The site on this target, a putative zinc ribbon domain-containing protein from Archaea, mixes aromatic and aliphatic side chains with acidic and basic ones on a largely helical surface. A binder has to cover the nonpolar groups while leaving the nearby charges either paired or in contact with water. The binder here is a 126-residue nanobody. All structures and binding outcomes described are computed predictions, and none is an experimental measurement.

Target sequence: MEGNPCESCNRPMHSEKNHGGGFAGNPYCDFCTDGDGNLNSFEEIRKGMVDFAVSRDDIGTREAQEVANQHLRKMPAWRHLYEAE

Starting nanobody sequence: QVQLQESGGGLVQAGGSLRLSCAASGNISTIHLVGWYRQAPGKERELVASITKYGRTDYADSVKGRFTISRDNAKNTVYLQMNSLKPEDTAVYYCAARLIGGGYYDDDDEEGYGYWGQGTQVTVSS

Residues are numbered sequentially along each chain, not by an antibody scheme. At the start, the binder's CDR1 loop meets target Asp30, Phe31, Lys47, Gly48 and Asp51, and CDR2 reaches target Lys17, Asp34 and Gly35. The long CDR3 spans target Arg11, Phe31, Phe52 and Arg56, among others. Each trial edits the working design, meaning the best so far, and is compared with it.

Trial 1, p.Tyr104Phe + p.Gly114Asn, comes out behind in the prediction. Binder Tyr104 lies against target Asn10 and His71 and hydrogen-bonds to the histidine, whereas Phe104, lacking the hydroxyl, only grazes target Pro12. Binder Asn114 retains a hydrogen bond to target Ser55 and adds contact with Phe52, but CDR3 loses hydrogen bonds to target Arg11, His14 and Phe31. The loop probably shifts, through either edit, and neither is kept.

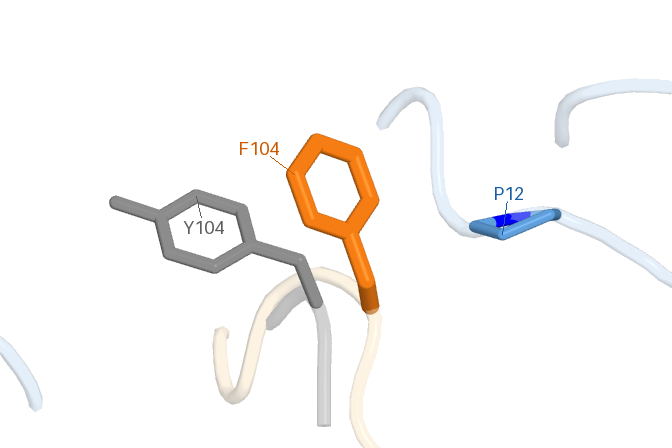
The p.Tyr104Phe edit near target Pro12, with the old binder laid onto the new pose, the old side chain in gray, the new one in orange and target residues in blue. Only one of the repeated predictions is pictured each time, with dashes for its possible hydrogen bonds; the description keeps to bonds found in a majority of the models.

Trial 2, p.Tyr54His + p.Asp107Tyr + p.Gly112Ile, is strongly disfavored by the calculation and is dropped. Beforehand, binder Tyr54 rests on target Asp34 and Gly35, binder Asp107 forms a salt bridge with target Arg11 and a hydrogen bond with Asn18, and binder Gly112 brushes target Phe52. The variant has no reliable bound structure, so the lost charge pair is only one possible cause.

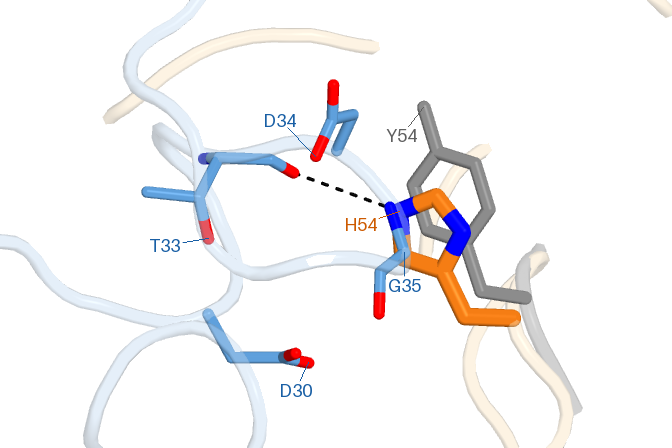
The p.Tyr54His edit with target Asp30, Thr33, Asp34 and Gly35.

Trial 3 makes p.Gly102Val, and predicted affinity is higher. Binder Gly102 has only marginal contact with target Cys9, Arg11 and Phe31, while the valine sits against target Met49 and Phe52. Burying these nonpolar groups plausibly outweighs the loss of a backbone-to-backbone hydrogen bond to target Arg11 and a hydrogen bond to His14. Binder Tyr115 also gains contact with target Asp51, and binder Arg98 no longer lies near the like charge of target Arg11. Val102 enters the working design.

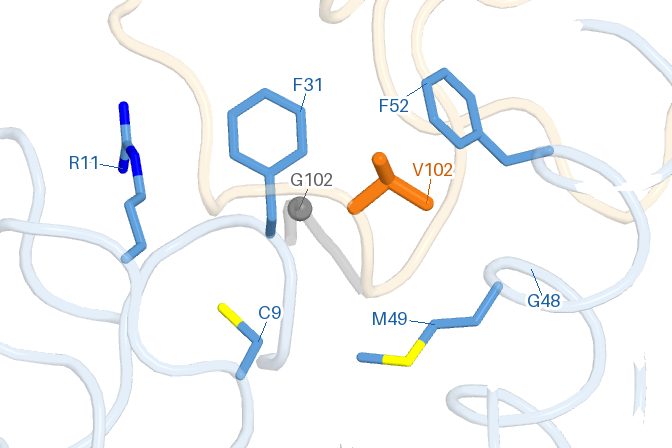
The p.Gly102Val edit among target Cys9, Arg11, Phe31, Gly48, Met49 and Phe52.

Trial 4, p.Gly103Glu + p.Tyr113Phe + p.Tyr115Trp, falls far behind in the prediction and is not retained. In the working design, the Gly103 backbone hydrogen-bonds to target Arg11, binder Tyr113 skims target Phe52, and binder Tyr115 contacts target Ser55 and hydrogen-bonds to Asp51. The variant cannot be placed with confidence. Replacing a flexible glycine or enlarging the ring at position 115 could disturb the fit, but the effects are not separable.

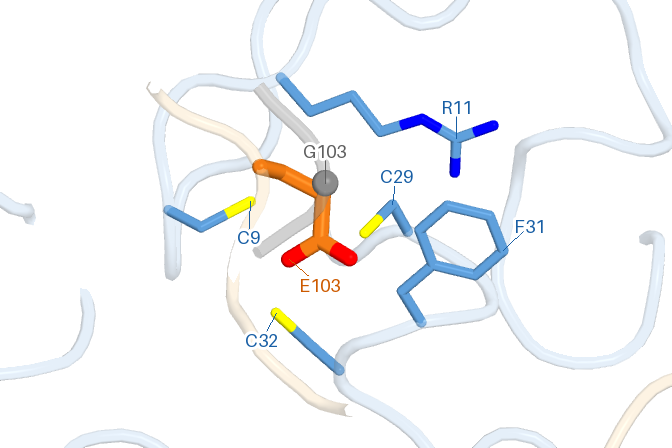
The p.Gly103Glu edit with target Cys9, Arg11, Cys29, Phe31 and Cys32.

In trial 5, p.His32Asn + p.Arg56Thr + p.Tyr115Asn gives much lower predicted affinity. Binder Asn32 stays against target Phe31 but lacks the histidine's hydrogen bond to the Asp30 backbone, and binder Thr56 loses the arginine's faint contacts. Binder Asn115 hydrogen-bonds to target Ser55 instead of Asp51. Although binder Asn27 gains contacts, the salt bridge from binder Asp58 to target Lys17 disappears, as does the contact of binder Val102 with target Met49. These scattered losses suggest a shifted interface, and the edits are discarded.

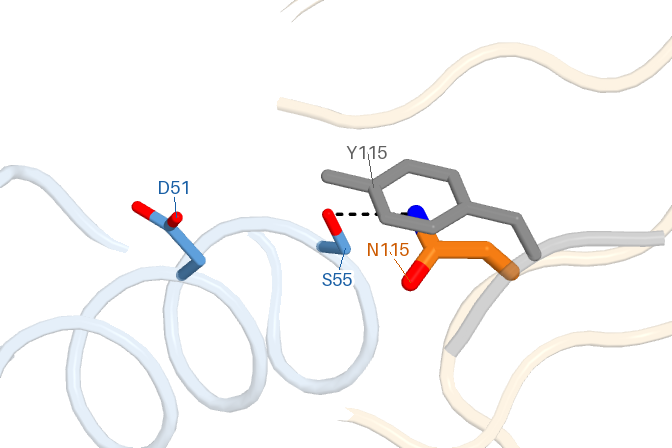
The p.Tyr115Asn edit beside target Asp51 and Ser55.

Trial 6 tests p.Arg98Ile alone, which the calculation heavily disfavors. Binder Arg98 lies against target Phe31, and with isoleucine no dependable complex emerges. The long, flat-ended arginine may cover the ring or support CDR3 in a way that a short, branched side chain cannot. Arg98 stays.

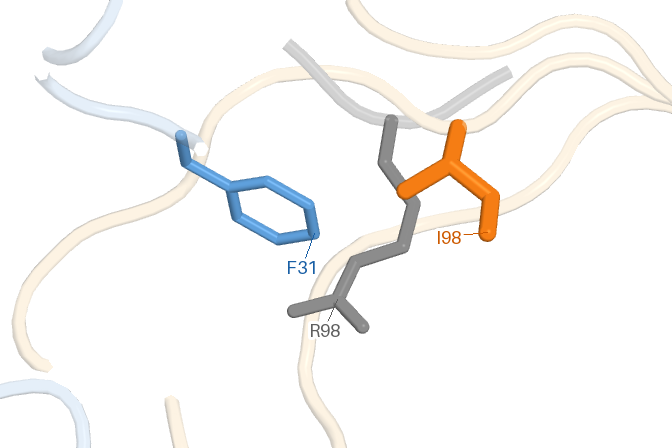
The p.Arg98Ile edit beside target Phe31.

With p.Val102Arg in trial 7, predicted affinity is far lower. The valine's contacts with target Met49 and Phe52 are nonpolar, and the arginine variant has no well-defined binding mode. A large, charged group is probably costly to fit and to strip of water here, so the working design keeps Val102.

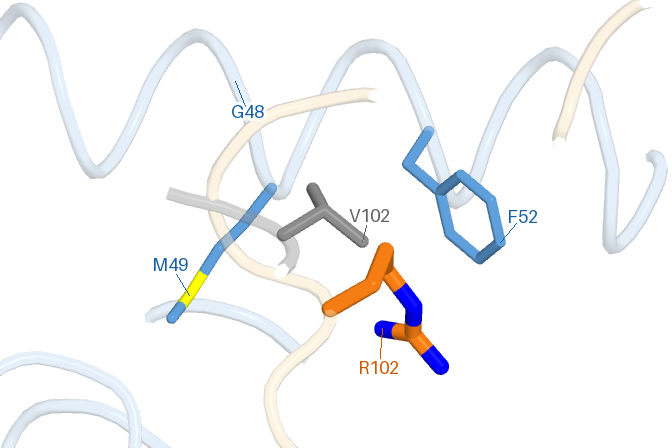
The p.Val102Arg edit with target Gly48, Met49 and Phe52.

Trial 8, p.Tyr54Asn + p.Gly101Leu, comes out far behind in the prediction and is set aside. It removes the binder ring that covers target Asp34 and Gly35, and adds bulk where the binder's Gly101 backbone hydrogen-bonds to that of target Phe31. So close an approach may leave no room for leucine, although there is no trustworthy structure to confirm this.

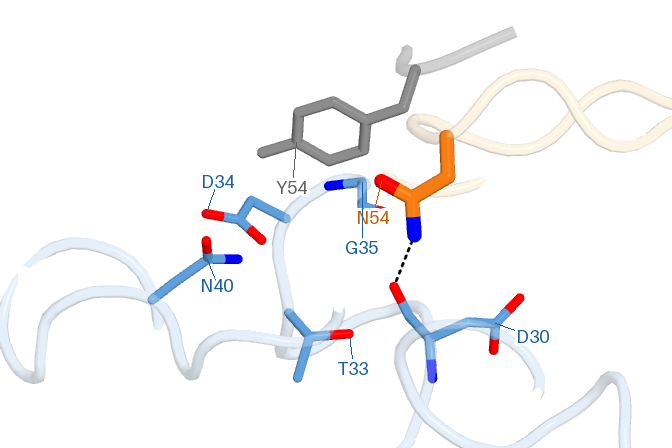
The p.Tyr54Asn edit with target Asp30, Thr33, Asp34, Gly35 and Asn40.

Trial 9, p.Tyr54Asn + p.Ile100Val, is favored by the calculation. Binder Asn54 keeps contact with target Gly35 but not Asp34, and binder Val100 touches target Glu44 as well as the original partner, Ile45. Binder Tyr104 gains target Cys9, while binder Ser29 and Tyr115 lose their hydrogen bonds to target Lys47 and Asp51. Smaller side chains may let the loops settle better, though neither edit can be credited alone. Both are carried forward, and the tolerance of Asn54 points to Leu101 as the likelier problem in trial 8.

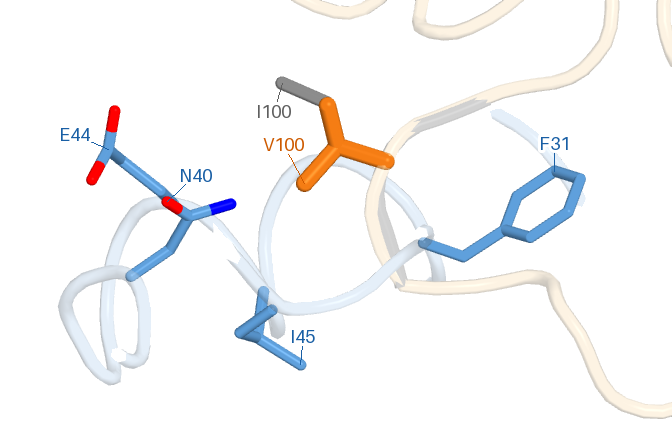
The p.Ile100Val edit among target Phe31, Asn40, Glu44 and Ile45.

Trial 10 introduces p.Asn54Thr, and predicted affinity is sharply lower. Binder Asn54 rests on target Gly35, whereas the threonine variant finds no reliable placement. Unlike tyrosine and asparagine, threonine branches next to the backbone, which may suit this loop-to-loop contact poorly. Asn54 is retained.

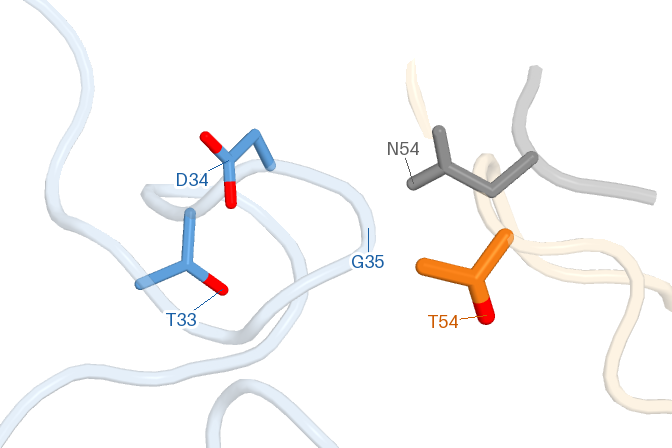
The p.Asn54Thr edit with target Thr33, Asp34 and Gly35.

Trial 11, p.Leu33Pro + p.Asp107Asn + p.Gly114Ala, is strongly disfavored by the calculation and is not adopted. Before the edits, binder Leu33 lightly touches target Phe31, binder Asp107 pairs with target Arg11, and the binder's Gly114 backbone hydrogen-bonds to target Ser55. The new complex is too uncertain to interpret. Proline could distort CDR1, and neutral asparagine cannot maintain the salt bridge.

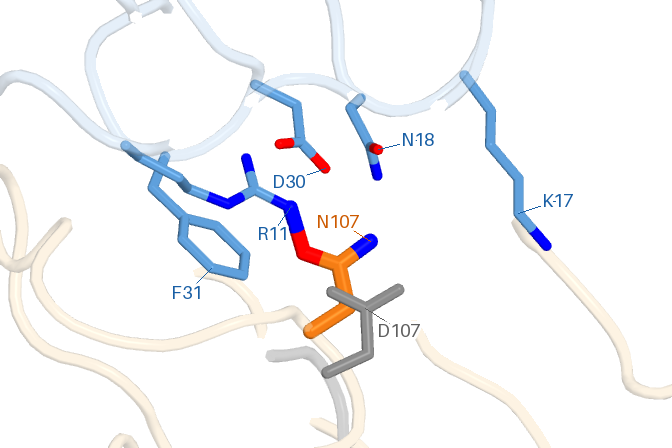
The p.Asp107Asn edit with target Arg11, Lys17, Asn18, Asp30 and Phe31.

In trial 12, p.Val34Met + p.Glu111Arg ends up far behind in the prediction. Binder position 34 has no stable target contact with either side chain. At position 111, the backbone hydrogen bond to target Arg56 survives, but the salt bridge gives way to two positive groups in contact. Binder Val102 and Tyr104 also lose target Met49 and Cys9, respectively, while a hydrogen bond to target His14 returns. Repulsion or an indirect effect of the methionine could be responsible, and the pair is dropped.

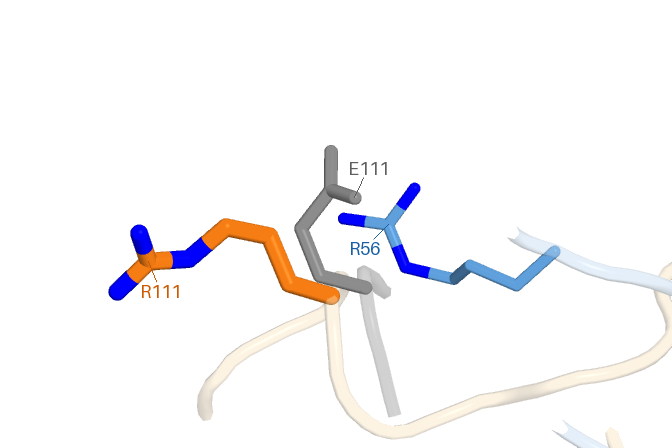
The p.Glu111Arg edit beside target Arg56.

Trial 13, p.Gly114Tyr, has much lower predicted affinity. Binder Gly114 approaches target Ser55 through its backbone, and the tyrosine variant yields no credible bound arrangement. A large ring probably crowds this spot, and the working design is unchanged.

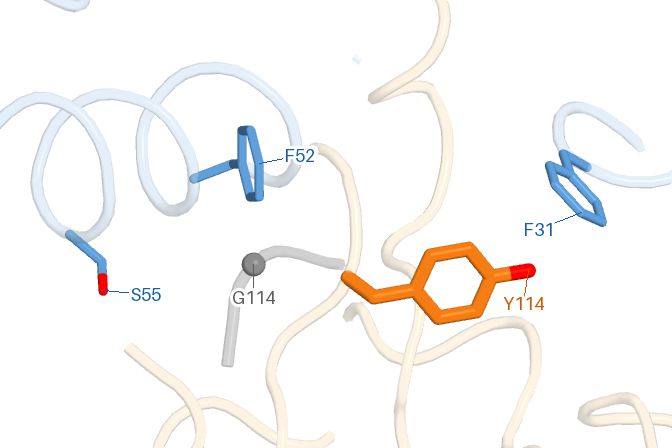
The p.Gly114Tyr edit with target Phe31, Phe52 and Ser55.

Trial 14 combines p.Ser29Gln + p.Arg56Gln + p.Val102Ile, which the calculation disfavors by a wide margin. In the working design, Ser29 grazes target Lys47, binder Arg56 now forms a salt bridge with target Asp30, and binder Val102 contacts target Met49 and Phe52. Isoleucine might overfill the valine's space, but the variant's placement is uncertain and the cause remains open. The set is discarded.

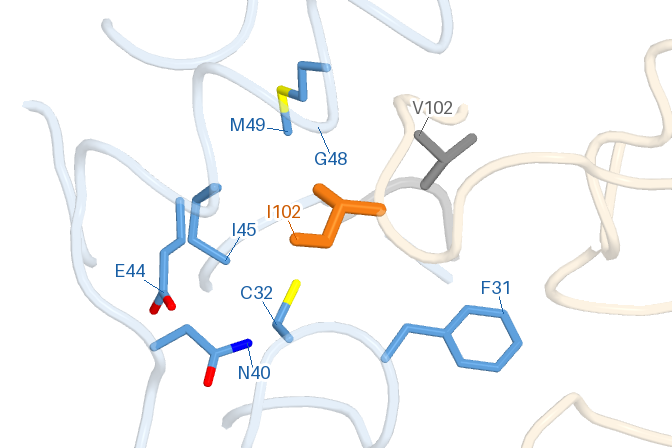
The p.Val102Ile edit with target residues including Phe31, Ile45, Gly48 and Met49.

Trial 15, p.Arg56Gln + p.Glu111Arg + p.Gly114Ala, comes out ahead in the prediction. Binder Gln56 gives up the salt bridge to target Asp30, and binder Arg111 loses both the salt bridge and the backbone hydrogen bond to target Arg56, which it now only brushes. Binder Ala114 exchanges the hydrogen bond to target Ser55 for contact with Phe52. Binder Asn54 gains contact with target Asp34 and a hydrogen bond to the Thr33 backbone. These gains may outweigh the salt bridges, which often contribute little when exposed to water. All three edits are kept. Each has appeared in a strongly disfavored combination, so a group's outcome is a poor guide to its members.

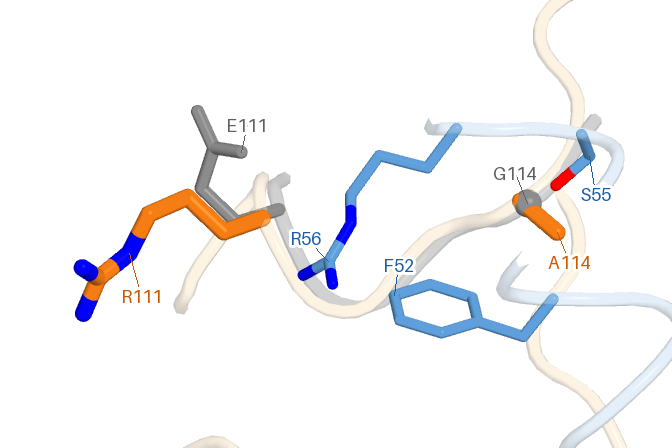
The p.Gly114Ala + p.Glu111Arg edits with target Phe52, Ser55 and Arg56.

For trial 16, p.Asn27Leu + p.Tyr104Val + p.Asp107Gly, predicted affinity is far lower. Binder Asn27 only skims target Lys47, but binder Tyr104 lies against target Cys9 and His71, and binder Asp107 pairs with target Arg11. No dependable complex results. Loss of the ring and of the charge is a plausible explanation, and the edits are not kept.

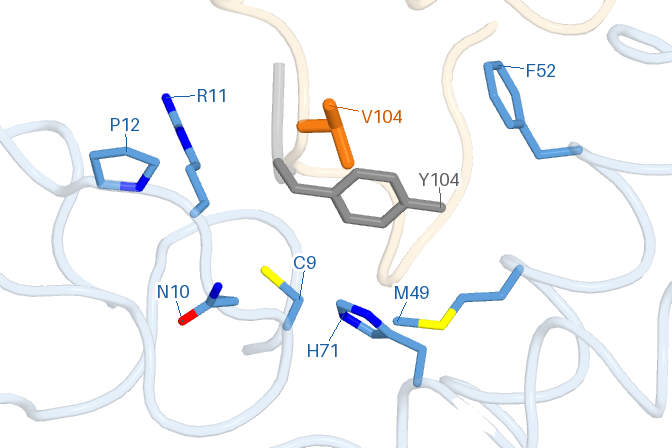
The p.Tyr104Val edit with target residues including Cys9, Asn10, Arg11 and His71.

The best design overall is that of trial 15, which differs from the start by p.Tyr54Asn + p.Arg56Gln + p.Ile100Val + p.Gly102Val + p.Glu111Arg + p.Gly114Ala. It comes out far ahead of the starting nanobody in the prediction, and its interface is modelled with confidence.

Final sequence: QVQLQESGGGLVQAGGSLRLSCAASGNISTIHLVGWYRQAPGKERELVASITKNGQTDYADSVKGRFTISRDNAKNTVYLQMNSLKPEDTAVYYCAARLVGVGYYDDDDERGYAYWGQGTQVTVSS

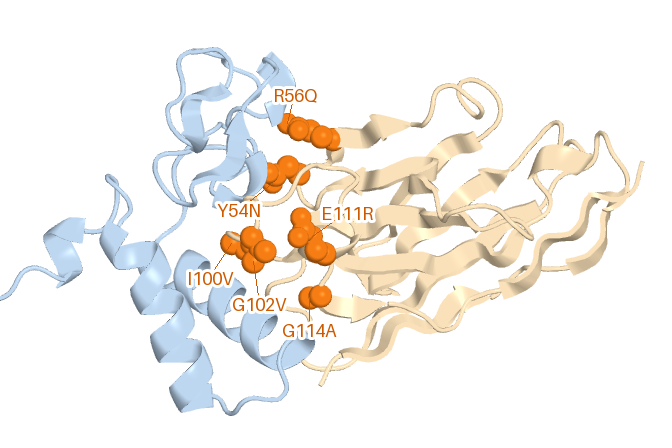
The whole final complex, with the target in pale blue, the binder in pale orange and the side chains that differ from the start as orange spheres.

Against this target, the predictions favor compact nonpolar side chains along the helix bearing Ile45, Met49 and Phe52. Binder Val102 is the clearest case, as the only gain isolated by a single edit, and Leu99, Val100, Tyr105 and Ala114 cover the same region. Target Phe31 is met by binder His32, Leu33 and Arg98 and by the backbone of Gly101, while binder Tyr104 reaches target Cys9 and His71. Around these contacts, the favored design keeps matched polar partners: binder Thr30 with target Asp51, binder Asn54 with the backbone of target Thr33 and Gly35, and binder Asp58 and Asp107 with target Lys17 and Arg11, respectively.

Single edits indicate that the binder should avoid threonine at 54, isoleucine at 98, arginine at 102 and tyrosine at 114. Replacements of binder Gly101, Gly103, Tyr104, Asp107 and Tyr115 occur only in disfavored combinations, which is weaker evidence for preserving them. The salt bridges from binder positions 56 and 111 can be given up in the right context. Overall, the predictions favor a close fit of modestly sized side chains over added bulk.